# Side-chain choices in a minibinder for methylated-DNA--protein-cysteine methyltransferase

How can a small helical protein cover a surface where oily side chains lie among positive charges, amides and exposed backbone? Burying the oily groups is favorable, but polar groups that lose their water need new partners. This is the problem posed by a site on the DNA repair protein methylated-DNA--protein-cysteine methyltransferase. Every structure and binding outcome described here is computed rather than measured.

Target sequence: MKNAFYYETKIGKLGIVENGVGITHIYFGEVIPKDINLVETPLLKKASEQLKEYFDGKRKTFDLPLIPQGTDFQQSVWRSLQEIPYGKTCTYKEVAICVGNEKASRAVGMANNRNPIPIFIPCHRVIGASGKLVGYAGGIGIKEKLLEIESVTILSN

Starting binder, 65 residues: SKRKKELKKELKEKFLKKLREGPSENARELYEELFGKSEEEIKKGIDEIEDDEQLELILEQVESQ

Backbone model:
């Protein structure tokens, strides 16, 4: 059974969804499907506490069970994202090299954009080769705010 | 190659169909950055992909939902 709850944060309202085993989704805004049970479970509370610590600048890593669903390639991309340290960034090409095909930068960009658990899986830490931001779930403004929290300097072009 | 041409044709058809169905604004911005803003630019961007595995991975992601 899926459970979800909403949380107010520095970047707006977030919805967090879990399935009894792990976190499956983060949504930006009040967009959780209405048929999901809205109850704050112990896992959601733990997630929200870690998220608050992150937004307060007190947490750099998350200790939560994450259950993203996707293709094998998407899973490999999302696993590699979790290895990008807090306050650091990678290019789409660097992620493509990490997952074993340096020529797959566009495919990586699509997988990065389709990350169902942003923030906990740090897709915001992937940037274009010029150092500029490209699209992000929840909007480029949210990506800028997350990188600012992590003290990352962003190149405007 | 014949397989590469077939992948590109299928990808163009399905990708443009997805764009016309109205992806989220954030997805649209990403797709425009990766491939281009017009249908003509998107087709050209797909034609420029030389790696068969990348074409297959993009197609897989367009089809997964």
């Amino acid at each position: 059974m899926k459970n979800a709850f909403y949380y107010e944060t520095k970047i707006g309202k977030l919805g967090i969804v879990e399935n009894g085993v792990g976190i499956t989704h983060i949504y930006f805004g009040e967009v959780i499907p209405k048929d999901i049970n809205l109850v704050e479970t112990p896992l959601l509370k733990k997630a929200s506490e870690q998220l608050k610590e992150y937004f307060d600048g007190k947490r750099k890593t998350f200790d939560l069970p994450l259950i993203p669903q996707g293709t094998d390639f998407q899973q490999s991309v999302w696993r590699s994202l979790q290895e990008i340290p807090y306050g650091k960034t990678c290019t789409y090409k660097e992620v493509a090299i990490c997952v074993g095909n340096e020529k797959a930068s566009r495919a990586v960009g699509m997988a990065n954009n389709r990350n169902p658990i942003p923030i906990f899986i740090p897709c915001h830490r992937v940037i274009g080769a010029s150092g500029k931001l490209v699209g992000y779930a929840g909007g480029i403004g949210i990506k800028e705010k997350l990188l600012e929290i992590e003290s990352v300097t962003i190149l405007s072009n | 190659s014949k397989r590469k041409k077939e992948l590109k044709k299928e990808l163009k058809e399905k990708f443009l169909k997805k764009l016309r169905e109205g992806p989220s604004e954030n997805a649209r911005e990403l797709y425009e950055e990766l491939f281009g803003k017009s249908e003509e630019e998107i087709k050209k961007g797909i034609d420029e992909i030389e790696d068969d595995e990348q074409l297959e991975l993009i197609l897989e992601q367009v089809e997964s939902q």

The binder engages the target mainly through two helices. Helix 2 runs past the target's Arg106, Met110 and Asn113 and the loop from Val134 to Ala137, while helix 4 meets the region around the target's Phe73 and Ala107. Each candidate makes one substitution in the current lead, which at first is the starting binder.

## Q54L

What happens when Gln54, in the binder's helix 4, becomes leucine?

Predicted affinity falls sharply, and the starting binder remains the current lead. Gln54 hydrogen-bonds to the target's backbone at Lys103, Ser105, Arg106 and Ala107. With leucine, the binder cannot be placed reliably on the target. Leucine's side chain forms no hydrogen bonds, so it probably leaves this polar stretch without a partner.

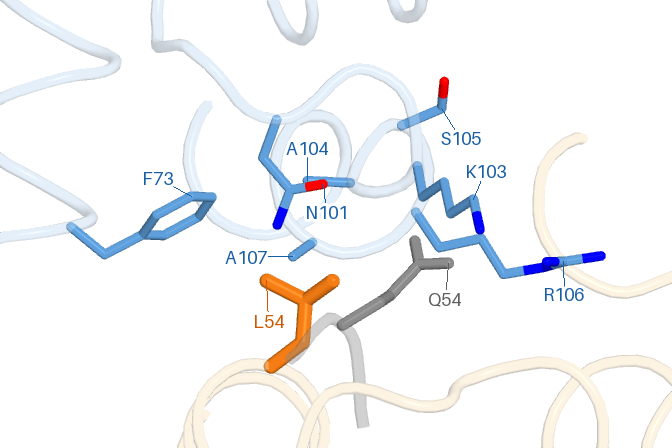
Q54L near the target's Lys103 to Ala107, with the old side chain in gray, the new one in orange and target residues in blue. The close-ups each come from a single predicted structure, whose polar contacts are dashed; a bond that most other predictions lack is treated as absent in the text.

## Q61Y

How does the binder fare with tyrosine in place of Gln61, further along helix 4?

It is predicted to bind far better, and Q61Y is carried forward. Glutamine hydrogen-bonds to the target's Gln74 and the backbone of Ala107 and Ala111. Tyrosine instead lies against Met110, Asn113 and Arg114 and hydrogen-bonds to Asn113. A broad ring plausibly suits the methionine and the hydrocarbon stem of the arginine.

Contacts also shift elsewhere, so the gain may not be purely local. The binder's Glu29 gains a hydrogen bond to the backbone of the target's Gly135, and its Leu30 and Glu33 reach the target's Tyr92, while its Asp51 lets go of Asn101 and Lys103.

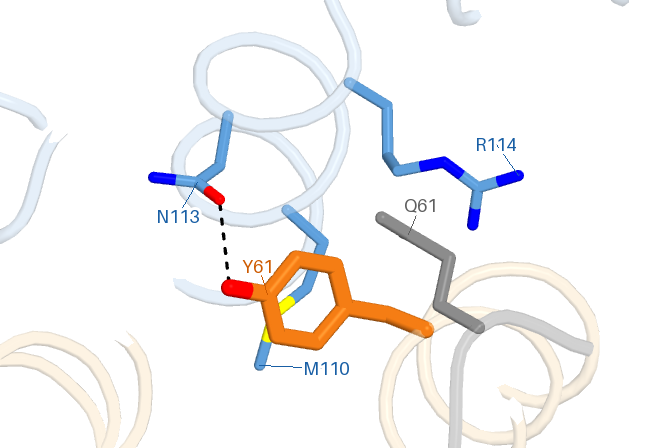
Q61Y beside the target's Met110, Asn113 and Arg114, with the old binder laid onto the new pose.

## L57V

What follows from shortening the binder's Leu57, in helix 4, to valine?

Predicted affinity rises, making this candidate the current lead. Leucine touches the target's Phe73, Gln74 and Met110, whereas valine keeps only Phe73. The contacts alone do not explain the gain, though a smaller side chain may let the helix settle more comfortably.

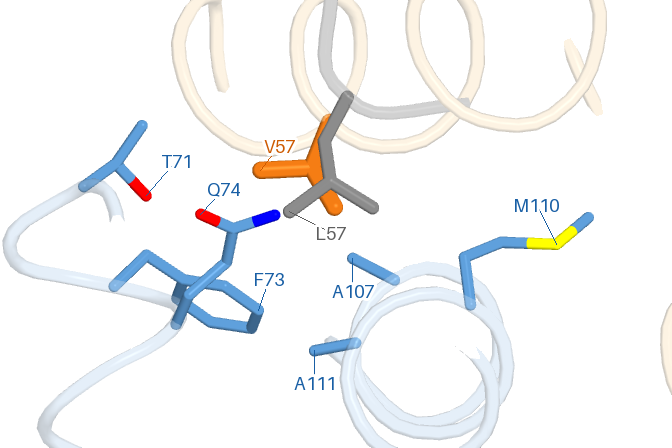
L57V among the target's Phe73, Gln74, Ala107 and Met110.

## N26S

Does it matter if Asn26, in the binder's helix 2, becomes serine?

Predicted binding is about the same, so the current lead keeps asparagine. Serine retains the hydrogen bond to the backbone of the target's Tyr136, but gives up the one to Asn113 and the close fit against Gly135 and Tyr136. Elsewhere, the binder's Ser64 meets the target's Arg114. A small polar group that satisfies the loop backbone seems sufficient.

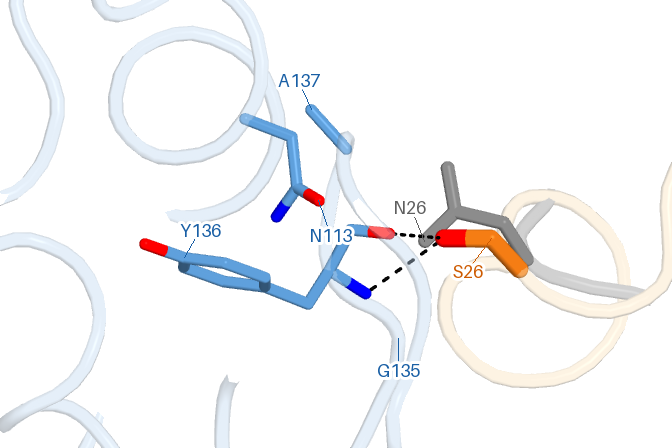
N26S with the target's Asn113, Gly135, Tyr136 and Ala137.

## I49Y

What is the effect of tyrosine at Ile49, in a loop of the binder?

This candidate is expected to be a much weaker binder and is set aside. Isoleucine only grazes the target's Arg106, yet the tyrosine version has no dependable binding arrangement. So slight a contact does not account for the loss. The larger ring might crowd the interface or disturb the binder's own fold.

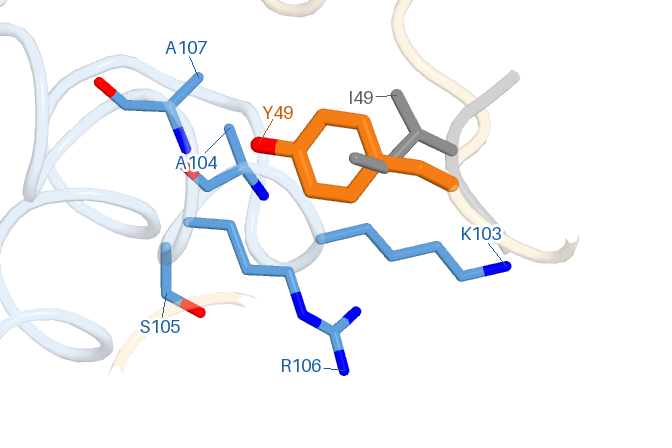
I49Y laid onto the earlier design's pose, near the target's Lys103 to Ala107.

## E33I

Suppose the binder's Glu33, in helix 2, becomes isoleucine: what changes?

Predicted affinity drops steeply, and glutamate stays. Glu33 rests against the target's Tyr92, Gly128 and Val134 and hydrogen-bonds to the backbone of Ala129. Isoleucine keeps only Val134, and the binder's Asn26 and Glu29 lose hydrogen bonds to the target's Asn113 and Gly135, respectively. A shorter, branched, nonpolar side chain apparently cannot span this patch.

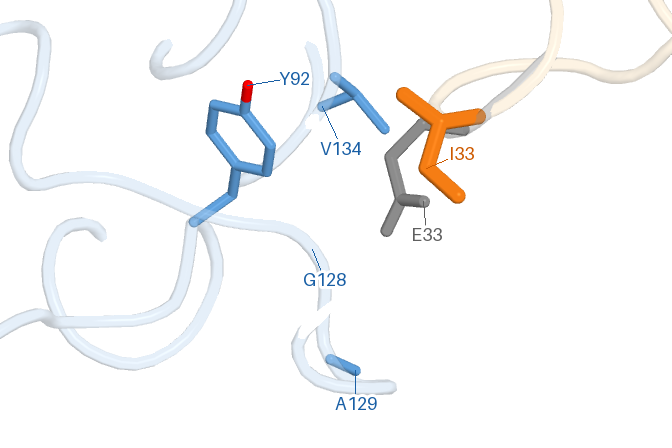
E33I facing the target's Tyr92, Gly128, Ala129 and Val134.

## E29P

How does helix 2 respond to proline in place of the binder's Glu29?

Predicted affinity holds about level, and the substitution is not adopted. Glutamate's hydrogen bond to the backbone of the target's Gly135 gives way to a proline contact with Val134. The binder's Leu30 gains a backbone-to-backbone hydrogen bond with that valine, while its Asn26 loses some contacts. Proline often strains helices, but here gains and losses may cancel.

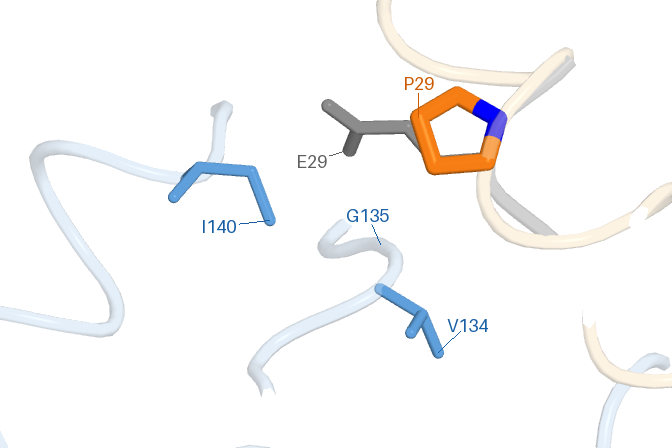
E29P near the target's Val134, Gly135 and Ile140.

## F35I

What comes of exchanging Phe35, in the binder's helix 2, for isoleucine?

The candidate is predicted to bind far worse, so phenylalanine is retained. Its ring lies against the target's Arg106 and Met110, whereas isoleucine makes no consistent contact with the target. Both are hydrophobic, which suggests that the ring's reach and flat shape matter.

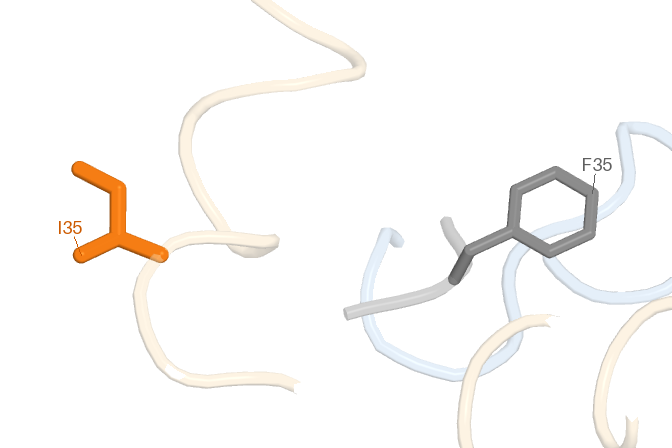
F35I with the old binder laid onto the new pose and no target residue close enough to draw.

## E33Y

What does tyrosine do at the binder's position 33?

It lowers predicted affinity, and the current lead stands. Like glutamate, tyrosine contacts the target's Tyr92, Gly128 and Val134 and hydrogen-bonds to the Ala129 backbone, so its own contacts do not explain the decline. However, the binder's Glu29 loses its bond to the target's Gly135, and its Leu34 parts from Tyr92. Fitting the ring may displace these neighbors.

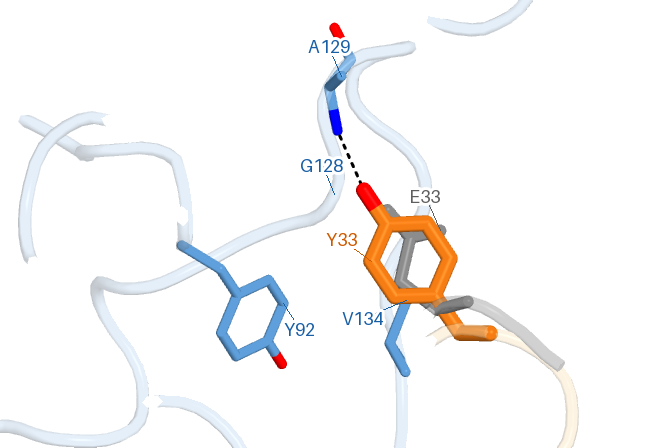
E33Y alongside the target's Tyr92, Gly128, Ala129 and Val134.

## E53Y

How does tyrosine compare with the binder's Glu53, in helix 4?

The two are expected to bind about equally, and Glu53 remains. Both touch the target's Phe73, but tyrosine trades a hydrogen bond to that residue's backbone for one to Asn101. The binder's Asp51 also bonds to that asparagine. The exchange of polar partners appears roughly even.

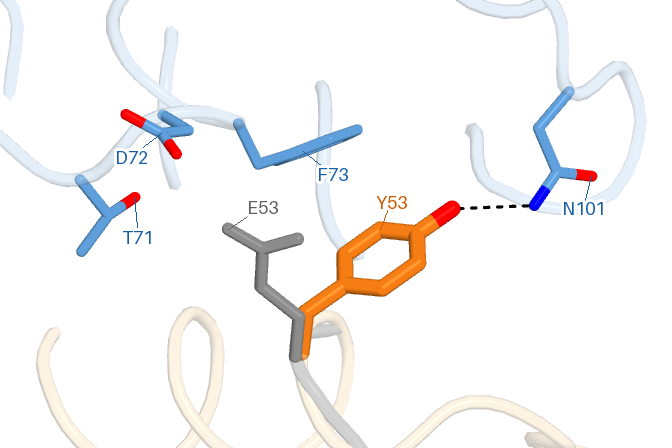
E53Y with the target's Thr71, Asp72, Phe73 and Asn101.

## E33H

Where does histidine in place of Glu33 leave the binder?

It is predicted to bind worse, and the substitution is dropped. Histidine still reaches the target's Tyr92, Gly128 and Val134 but lacks the hydrogen bond to Ala129. As with tyrosine, the binder's Glu29 loses its bond to Gly135 and its Leu34 leaves Tyr92. Since tyrosine keeps the Ala129 bond and also falls short, a rigid ring or the missing negative charge may be the shared cost.

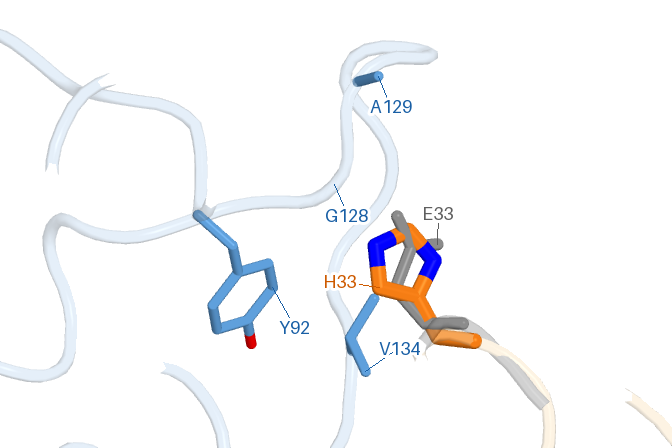
E33H next to the target's Tyr92, Gly128, Ala129 and Val134.

## N26W

What results when tryptophan replaces the binder's Asn26?

A weaker binder is expected, so asparagine stays. Tryptophan leans on the target's Tyr136 and Ala137 without asparagine's hydrogen bonds to Asn113 and the Tyr136 backbone. The binder's Leu30 also loses the target's Gly109 and Met110, and its Glu29 loses the bond to Gly135. Serine manages without Asn113, so the likelier causes are bulk and the missing bond to Tyr136.

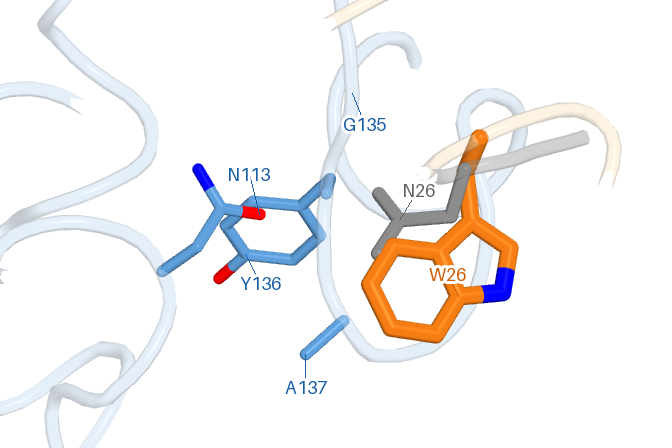
N26W beside the target's Asn113, Gly135, Tyr136 and Ala137.

## E33N

What happens with asparagine at the binder's position 33?

Predicted affinity falls a long way, leaving the current lead in place. No trustworthy complex emerges to compare with glutamate's hold on the target's Tyr92 and the loop around Ala129. Asparagine is polar but shorter and uncharged. Both it and isoleucine fare worse than the longer ring side chains, which points to reach as an important requirement.

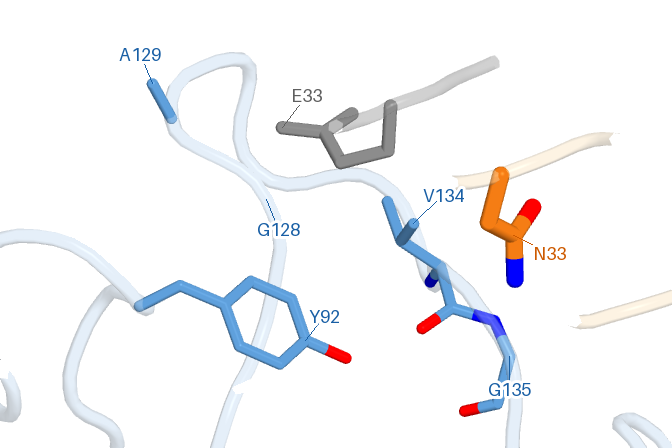
E33N among the target's Tyr92, Gly128, Ala129, Val134 and Gly135.

## F35R

How does the binder do with arginine instead of Phe35?

It is predicted to bind much worse, and the candidate goes no further. Phenylalanine covers the target's Arg106 and Met110, while the arginine version finds no well-defined placement. Arginine has length, but it probably brings a positive charge too near Arg106 and, like isoleucine, lacks the aromatic ring.

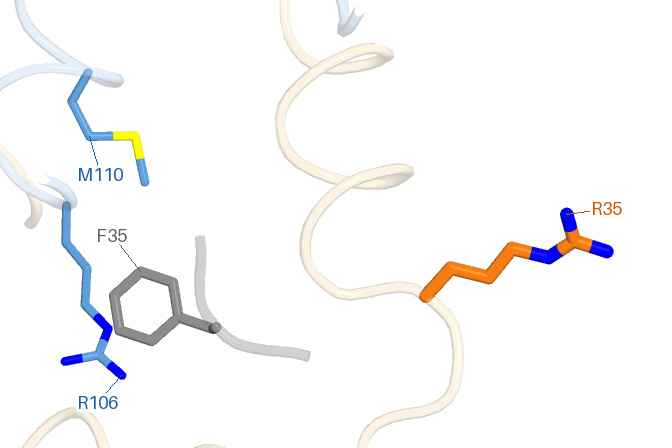
F35R laid onto the earlier design's pose, by the target's Arg106 and Met110.

## E60Q

What is the effect of turning the binder's Glu60, in helix 4, into glutamine?

Predicted affinity is essentially unchanged, and glutamate is kept. A salt bridge with the target's Arg114 is replaced by a hydrogen bond to Gln74. The new bond may compensate, or the salt bridge may contribute little because water competes for both charges.

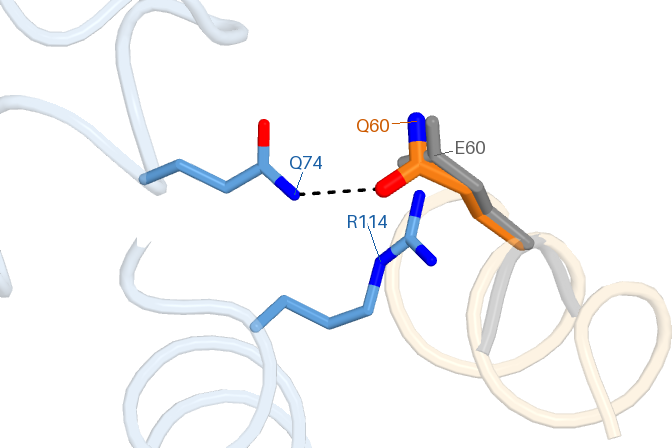
E60Q with the target's Gln74 and Arg114.

## Y61F

What happens when the binder's Tyr61 becomes phenylalanine?

The candidate is expected to bind about as well, and the current lead keeps tyrosine. Both rings lie against the target's Met110, Asn113 and Arg114, although the binder's Asn26 loses contact with the target's Gly135. Tyrosine's earlier hydrogen bond to Asn113 is already absent in the current lead. Because only the hydroxyl is removed, the ring is the likely source of the benefit here.

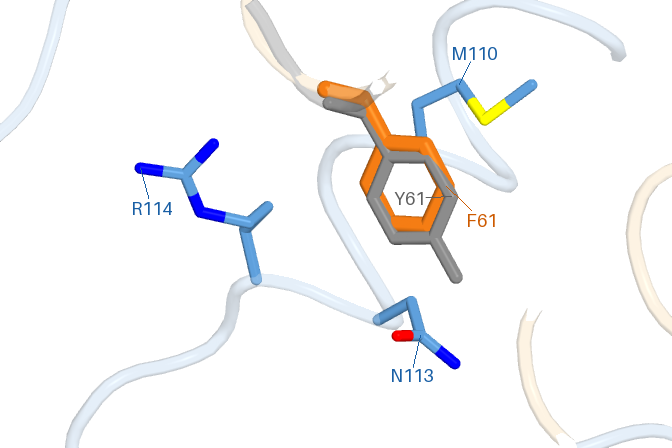
Y61F against the target's Met110, Asn113 and Arg114.

## L57V/Q61Y and what the target wants

The best design overall is L57V/Q61Y, which has a confidently modelled interface and is predicted to bind far better than the starting binder.

Final sequence: SKRKKELKKELKEKFLKKLREGPSENARELYEELFGKSEEEIKKGIDEIEDDEQLEVILEYVESQ

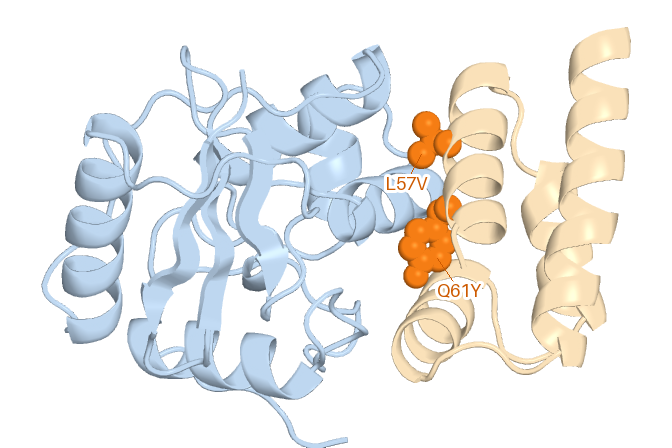
The whole final complex, with the target in pale blue, the binder in pale orange and the L57V/Q61Y side chains as orange spheres.

The predictions favor aromatic rings at binder positions 35 and 61, both touching the target's Met110, with Phe35 beside Arg106 and tyrosine or phenylalanine at 61 beside Arg114. The binder's Leu30, Tyr31, Leu34 and Ile58 complete this hydrophobic surface, though no candidate tests them. At position 57, next to the target's Phe73, valine is preferred to leucine.

Where the target offers backbone, the predictions favor polar side chains of suitable length. Binder position 33 does best with glutamate, and position 26 with a small hydrogen-bonding residue such as asparagine or serine. Glutamine is favored over leucine at 54, although that comparison comes from the starting binder, and in the final complex Gln54 simply rests against the target's Ala104 and Ala107. Positions 29, 53 and 60 each tolerate the one substitution tried.

The predictions argue against short or ring-bearing replacements for the binder's Glu33, a branched or positively charged residue at 35, leucine at 54, and bulky aromatics at 26 or 49.